# Side-chain requirements for an antibody against a streptococcal uridyltransferase

The target is Streptococcus N-acetylglucosamine-1-phosphate uridyltransferase / glucosamine-1-phosphate N-acetyltransferase.

Target sequence: MSNYAIILAAGKGTRMKSDLPKVLHKVAGISMLEHVFRSVGAIQPEKTVTVVGHKAELVEEVLAGQTEFVTQSEQLGTGHAVMMTEPILEGLSGHTLVIAGDTPLITGESLKNLIDFHINHKKCGYYLDC

Starting antibody Fv, with heavy (HC) and light (LC) chains each numbered sequentially: VH: QVQLQQSGAELVKPGASVKLSCKASGYTFLARSIYWVKQRPGQGLEWIGEINPFDLYTNFNEKFKSKATLTVDKSSSTAYMQLSSLTSEDSAVYYCTRGSYKGYWGQGTLVTVSA VL: DIQMTQSPASLSVSVGETVTITCRASENIYNDLAWYQQKQGKSPQLLVYAATRLADGVPSRFSGSGSGTQYSLKINSLQSEDFGSYYCQHDDGNTYTFGGGTKLEIK

This is the structural model for those sequences.
């Protein structure tokens, strides 16, 4: 069974209030996004897609070569962000984990347990929404 | 390798329209937005607008909103820009670019509007 | 809308000199600023993004700096291949504004 991951990194708050997207703020020496990406590795995803928006180049620099990227042009919510990944993930079989880039305390073990529970009980794969 | 291949030079008459193309390769076309930029001879760069080829969201510089129309053909990975009601002020090189990280640009298309 | 004022408009320098080009925004742009190089007859190429980050393949003699409303591109030890035009560009997620450009010529 193949696993896929979608990392949500398109949130910008207000464009004029910060020079750094929230997901790139550091916790314990690396960005929140980097913590999330490392934790996502525990499910060994066949593909990881990171949804980017404003200041996308900063997010892309951090995860360059490690994930696919898709642009969310308007902040129309999480469902819309997931839809933007269709060019990469359409037609693929398996389970998809959707996780926000600003959840650095989520461990790889917790994500693995979530995926195992979903497979056995057919539950939602949206970590932040579940 | 990411490439944006633009159509060839155009010589057109005032009042006509022209449709420029930008064919993308080397990446997932629908995953990234395409931006269009104008450069008149000896002048600087001027943003025209953008299109997201997946959901067809468009956003324009107000100056160009009535001048330019942006479309895509998803099956051929090609973005198009149509310029209408051409005048001599529209004579320029027009670039398409993928924008954001890496900054990939097409080679430009020269449009010359001549009586 | 945000105005980007780039200076100088042109600059004549010798190989080996250090050059600084500046870009001033009409309001705080929170480091949403890129620098592009355009050689004559070619398309623009990205040098710097997010005010200070070098794009891949850009020599370390290029550097971006600044914050708030004041930003600079510095070229240390100018090389012959560095001649051309330079543009700053601001991207606020909705609009894209270029500076007026700086033409860099050999003295």
């Amino acid at each position: 069974m193949s696993n896929y991951a979608i990392i949500l990194a398109a949130g910008k708050g207000t464009r004029m209030k910060s020079d750094l997207p929230k997901v790139l703020h550091k916790v314990a020496g690396i960005s929140m996004l980097e913590h999330v990406f490392r934790s996502v590795g525990a499910i060994q995803p066949e593909k990881t897609v990171t949804v980017v928006g404003h200041k996308a180049e900063l997010v892309e620099e951090v995860l360059a070569g490690q994930t696919e990227f898709v642009t969310q042009s308007e902040q129309l919510g999480t469902g819309h962000a997931v839809m933007m990944t269709e060019p990469i993930l359409e037609g693929l079989s398996g389970h998809t984990l959707v996780i926000a880039g600003d959840t650095p305390l989520i461990t790889g073990e917790s994500l693995k347990n979530l995926i195992d529970f979903h497979i056995n009980h057919k539950k939602c794969g949206y970590y932040l929404d579940c | 390798q990411v490439q944006l291949q633009q159509s060839g030079a155009e010589l057109v008459k005032p009042g006509a329209s022209v449709k420029l193309s930008c064919k993308a390769s080397g990446y997932t076309f629908l995953a990234r937005s395409i931006y269009w930029v104008k450069q008149r001879p000896g002048q600087g760069l001027e943003w025209i607008g953008e299109i997201n080829p997946f959901d067809l969201y468009t956003n324009f510089n107000e100056k160009f909103k009535s001048k330019a129309t942006l479309t895509v053909d998803k099956s051929s990975s090609t973005a198009y820009m149509q310029l209408s009601s051409l005048t001599s002020e529209d004579s320029a090189v027009y670039y398409c670019t993928r924008g954001s990280y890496k900054g990939y640009w097409g080679q430009g298309t020269l449009v010359t509007v001549s009586a | 809308d945000i105005q980007m004022t780039q200076s100088p408009a042109s600059l004549s320098v010798s190989v080996g000199e250090t050059v600084t080009i500046t870009c001033r925004a009409s309001e705080n742009i929170y480091n949403d600023l890129a620098w592009y190089q355009q050689k004559q007859g070619k398309s623009p190429q990205l040098l710097v993004y997010a005010a200070t980050r070098l794009a891949d393949g850009v020599p370390s003699r290029f550097s971006g700096s600044g914050s708030g409303t004041q930003y600079s591109l510095k070229i240390n030890s100018l090389q012959s291949e560095d001649f051309g035009s330079y543009y700053c560009q601001h991207d606020d997620g909705n609009t894209y504004t270029f500076g007026g450009g700086t033409k860099l010529e050999i003295k």

All structures are computer models, and effects on binding are predicted from them rather than measured.

## The LC CDR3 margin

The first candidate, LC D92L, is predicted to diminish binding. Asp92 in CDR3 only grazes target Lys12, Arg15 and His54, and leucine retains just the glancing contact with His54. Elsewhere, LC Asp32 loses its salt bridge to target Lys55, and LC Tyr30 leaves target Lys17 and Ser18. An acidic residue may help to position the LC loops against this basic patch.

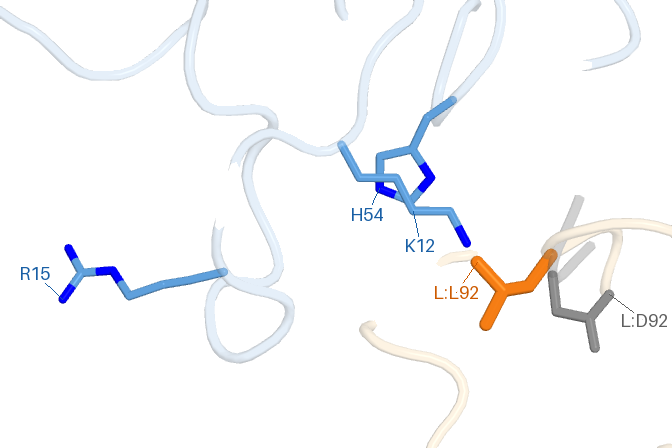
LC D92L beside target Lys12, Arg15 and His54, with the old side chain gray, the new one orange and target residues blue. These views use one predicted model apiece and draw its polar contacts as dashes; a bond that most other predictions lack is treated as absent in the text.

## HC CDR1, HC CDR2 and the LC framework

HC F54L, in CDR2, is predicted to diminish binding sharply. The parent's phenylalanine rests against target Met84, Glu86 and Pro87, whereas the leucine candidate cannot be placed reliably on the target. Both side chains are hydrophobic, so the difficulty may lie in exchanging a flat ring for a branched shape.

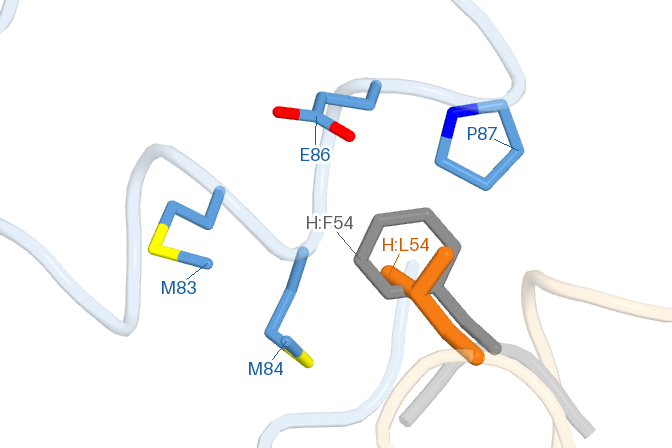
HC F54L with target Met83, Met84, Glu86 and Pro87.

The CDR1 mutation HC S33F is predicted to diminish binding greatly. Ser33 lies at the edge of contact with target Thr71 and Ser73, and no dependable complex emerges with phenylalanine. This polar site probably lacks room for a ring.

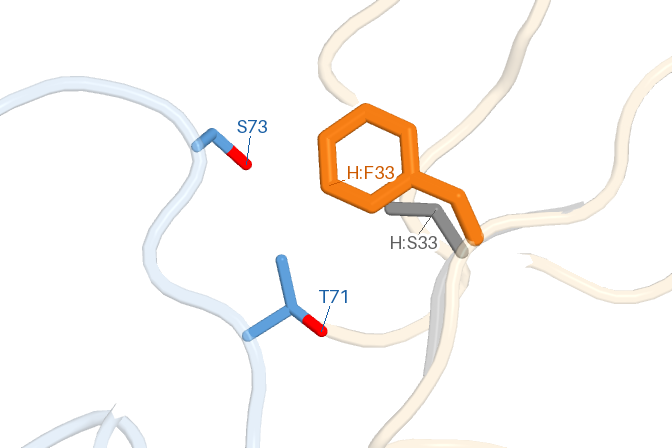
HC S33F with target Thr71 and Ser73.

Next comes LC Y49E/D92T, which is predicted to diminish binding severely. Framework Tyr49 lies against target Glu57 and Leu58 and hydrogen-bonds to Glu61, so glutamate would bring negative charge to an already acidic helix. Threonine meanwhile removes the charge at LC position 92. The candidate has no trustworthy orientation, and either mutation could be responsible.

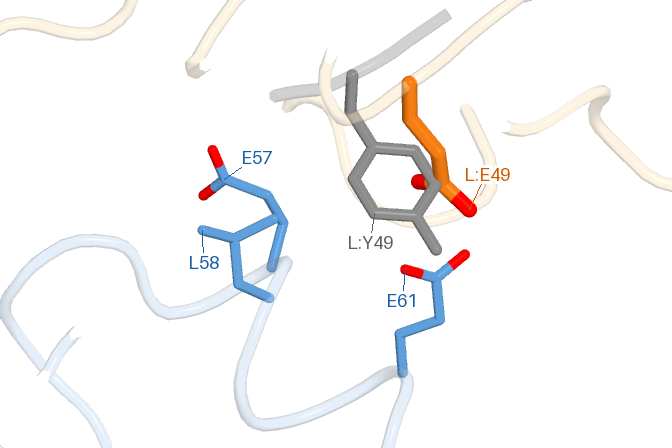
LC Y49E with target Glu57, Leu58 and Glu61.

HC L30I, in CDR1, is predicted to diminish binding markedly. Leu30 leans on target Pro87, while its isomer yields no convincing docked structure. Branching closer to the backbone might disturb the loop, but the contacts alone do not explain so large an effect.

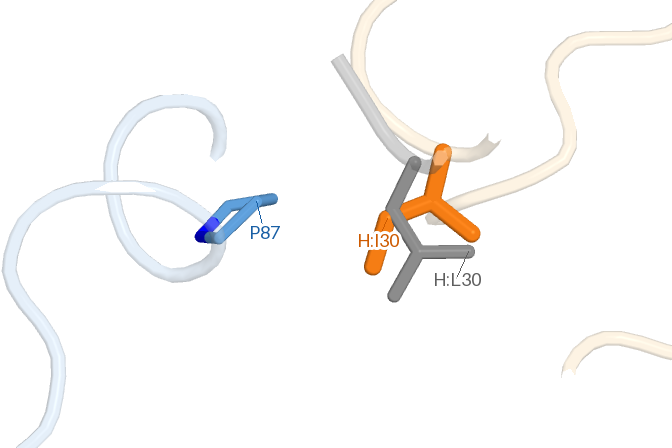
HC L30I with target Pro87.

## The target helices at Met84 and Glu57

Made on the still unchanged parent, HC F54G is predicted to boost binding. Glycine gives up the ring's packing against target Met84, Glu86 and Pro87 and merely brushes Met84. LC Arg53 gains packing against target Glu61, while HC Tyr101 loses it and HC Thr28 parts from target Ile88.

These contacts offer no obvious reason for the gain. Glycine may let CDR2 adopt a conformation less accessible to phenylalanine or leucine. The candidate becomes the parent.

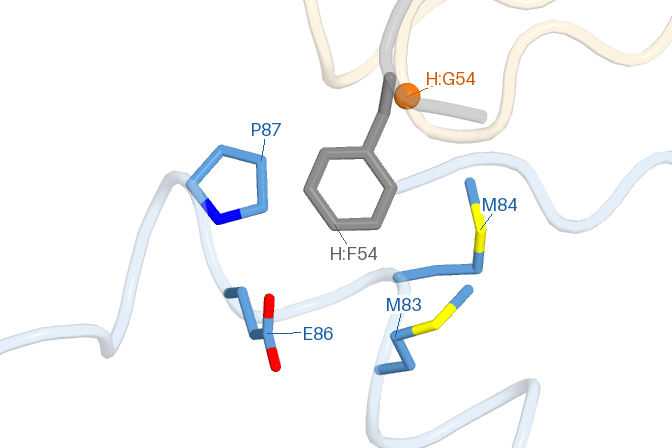
HC F54G with target Met83, Met84, Glu86 and Pro87.

The pair HC Y101F/LC Y49A is predicted to boost binding over this new parent. In HC CDR3, Tyr101 lies against target Glu57 and Glu60; Phe101 keeps the Glu57 packing and adds a backbone hydrogen bond to that residue. LC Ala49 makes no lasting contact, giving up the tyrosine's interactions with target Glu57 and Glu61.

The antibody also shifts, bringing HC Arg32 against target Phe69 and drawing LC Tyr30 away from target Lys17 and Lys55. Trimming the two tyrosines may allow a better seat on the acidic helix, although neither mutation can be credited alone. Both are carried forward with HC F54G.

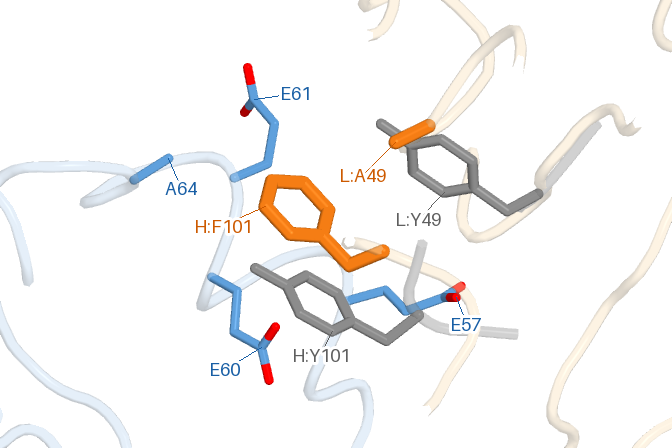
HC Y101F/LC Y49A with target Glu57, Glu60, Glu61 and Ala64.

In this background, HC G54L is predicted to diminish binding steeply. The parent's glycine scarcely reaches target Met84, and with leucine the complex becomes uncertain. Leucine has now fared poorly against both phenylalanine and glycine, which points to shape or backbone freedom more than to size.

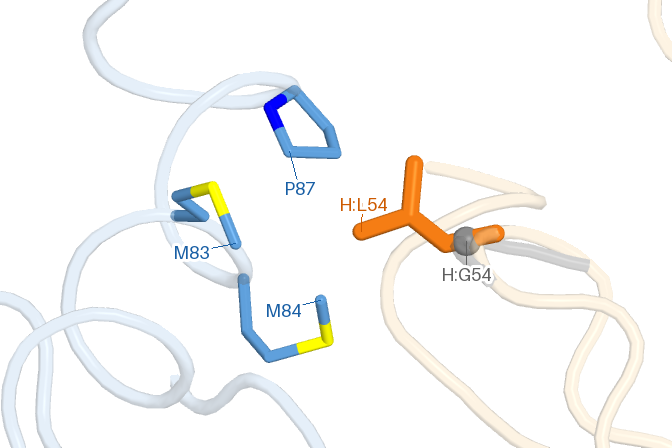
HC G54L with target Met83, Met84 and Pro87.

HC T28S/LC D32E alters CDR1 of both chains and is predicted to diminish binding substantially. HC Thr28 sits against target Pro87, but serine, lacking the methyl group, only skims Pro87 and Ile88. LC Glu32 keeps the aspartate's contact with target Leu58 and adds packing and a salt bridge with Lys55. The lost methyl may be costly, or the longer acid may fit poorly; an added salt bridge does not ensure a better candidate.

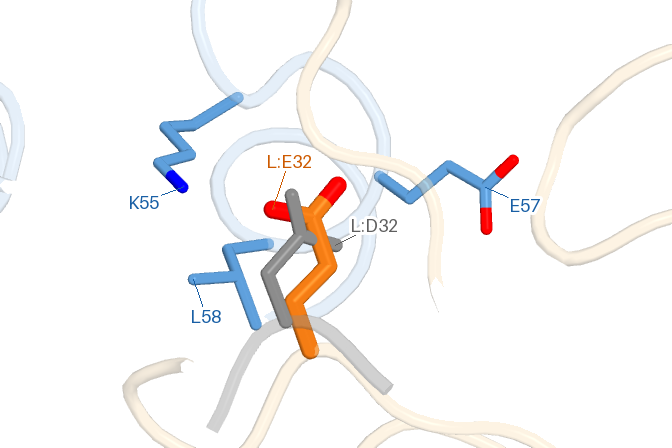
LC D32E with target Lys55, Glu57 and Leu58.

## The target strand around Thr71

HC N52F, in CDR2, is predicted to diminish binding drastically. Asn52 hydrogen-bonds to the backbone of target Thr71 and to Ser73. A phenyl ring can form neither bond and needs more space, which plausibly explains why the candidate finds no reliable placement.

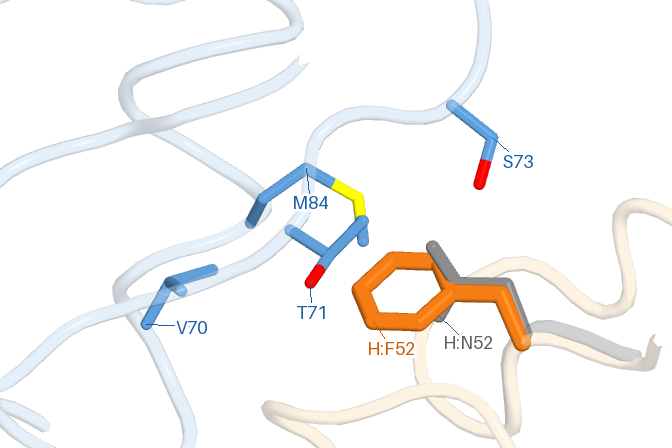
HC N52F, laid onto the parent's pose, with target Val70, Thr71, Ser73 and Met84.

Together, HC N52M/F101Y are predicted to diminish binding greatly, and they leave the arrangement of the complex in doubt. Methionine is flexible but lacks the amide that engages target Thr71 and Ser73, while tyrosine restores a hydroxyl to the ring beside target Glu57. Loss of the amide would fit the preceding result, though the tyrosine may contribute.

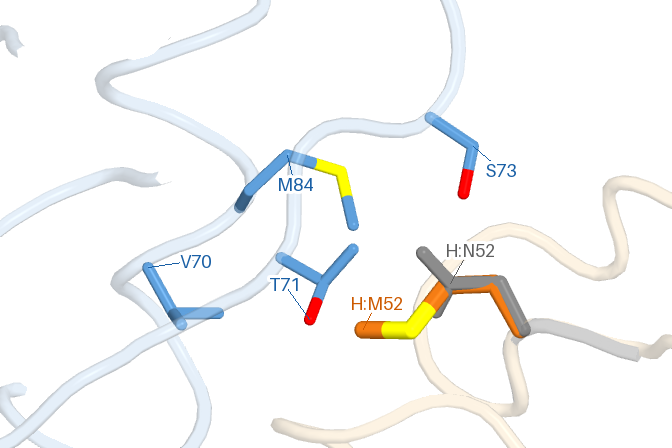
HC N52M with target Val70, Thr71, Ser73 and Met84.

With HC R32N/LC A50I, binding is predicted to diminish sharply. HC Arg32 forms a salt bridge with target Glu60, lies against Phe69 and hydrogen-bonds to Thr71, a combination that short, neutral asparagine cannot reproduce. In LC CDR2, isoleucine may crowd target Glu61, which Ala50 already touches. The candidate's structure is too uncertain to support one explanation over the other.

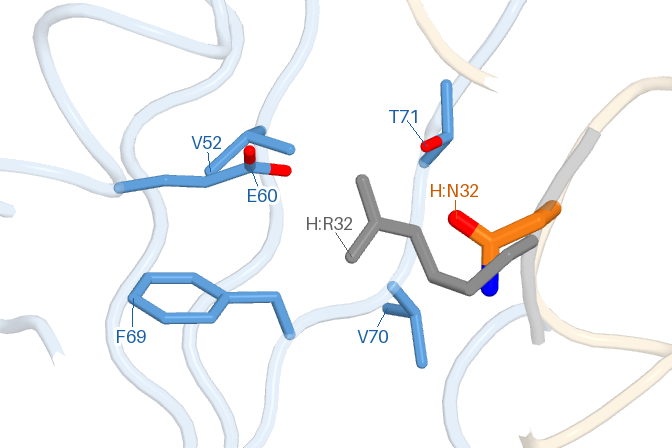
HC R32N with target Val52, Glu60, Phe69, Val70 and Thr71.

The candidate HC A31V/LC R53I is predicted to diminish binding by a wide margin. HC Val31 preserves alanine's contact with target Val70 and its main-chain hydrogen bond to Thr71, and also reaches Pro87 and Ile88. LC Ile53 trades arginine's salt bridge and packing with target Glu61 for contact with Leu58.

Nearby, LC Tyr30 loses its packing against target Asp19 and Leu20 but gains a backbone hydrogen bond with Lys55, and LC Ala50 replaces LC Asp32 against target Leu58. The lost charge pair may outweigh the new hydrophobic contacts, although valine is not tested alone.

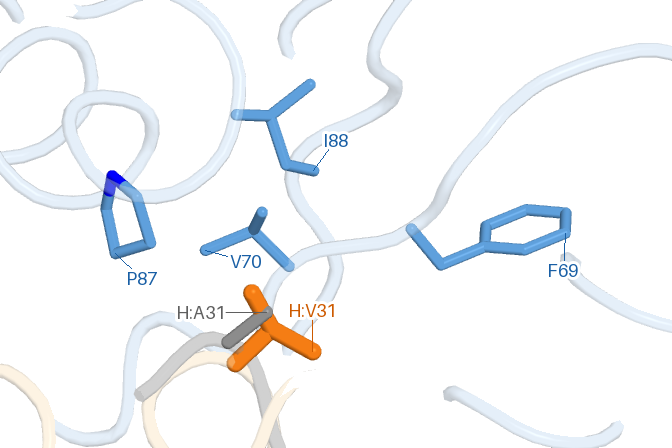
HC A31V with target Phe69, Val70, Pro87 and Ile88.

## HC CDR3 and LC CDR1

HC F101E/LC N31D is predicted to leave binding essentially unchanged, and the parent is retained. HC Glu101 only grazes target Glu57 and Glu60, losing phenylalanine's packing and backbone hydrogen bond with Glu57. LC Asp31, like asparagine, hardly meets target Leu58. Both new carboxylates may be tolerated because they stay at the fringe of the acidic helix.

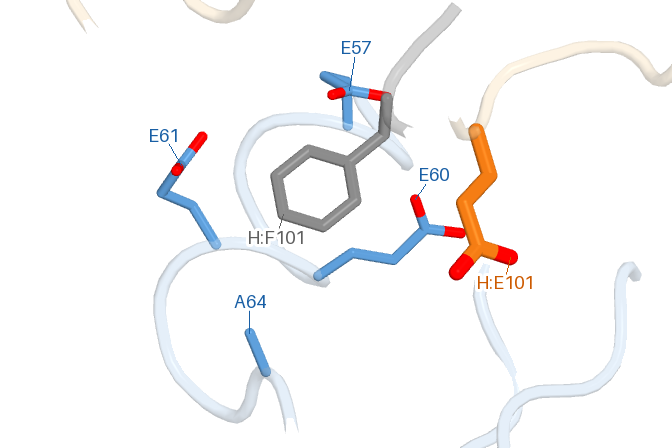
HC F101E with target Glu57, Glu60, Glu61 and Ala64.

## The interface as a whole

The best design carries HC F54G/Y101F and LC Y49A. It is predicted to bind far better than the starting antibody, with moderate confidence in its modelled interface.

Final sequence: VH: QVQLQQSGAELVKPGASVKLSCKASGYTFLARSIYWVKQRPGQGLEWIGEINPGDLYTNFNEKFKSKATLTVDKSSSTAYMQLSSLTSEDSAVYYCTRGSFKGYWGQGTLVTVSA VL: DIQMTQSPASLSVSVGETVTITCRASENIYNDLAWYQQKQGKSPQLLVAAATRLADGVPSRFSGSGSGTQYSLKINSLQSEDFGSYYCQHDDGNTYTFGGGTKLEIK

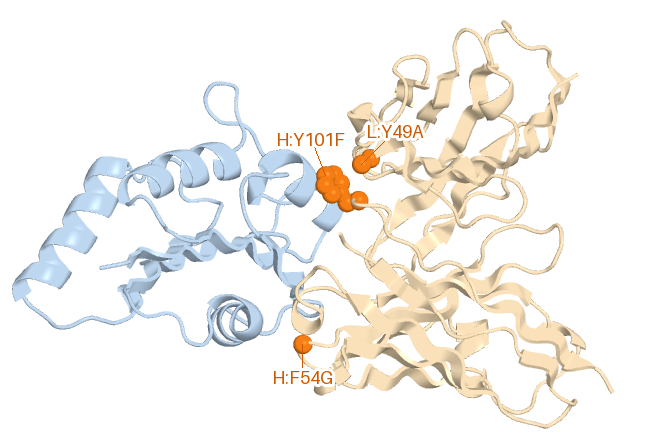
The final complex, with the target pale blue, the antibody pale orange and side chains that differ from the start as orange spheres.

The predictions favor a binder that holds the target strand around Thr71 through a small HC Ala31, a long, basic HC Arg32 and the amide of HC Asn52. HC Thr28 and Leu30 cover target Pro87, while HC Asp55 hydrogen-bonds to target His80 and HC Tyr57 rests on Ser73 and Glu74. Along the acidic helix, HC Ser100 and Phe101 meet target Glu57, and LC Arg53 supplies a positive partner for Glu61.

Glycine is preferred at HC 54, as is alanine at LC 49 when introduced with HC Phe101, though that ring appears replaceable. The models disfavor leucine at HC 54 or LC 92, isoleucine at HC 30, and bulky hydrophobic residues at HC 33 or 52. Less directly, paired mutations argue against placing an acid at LC 49 or removing the positive charge at HC 32 or LC 53.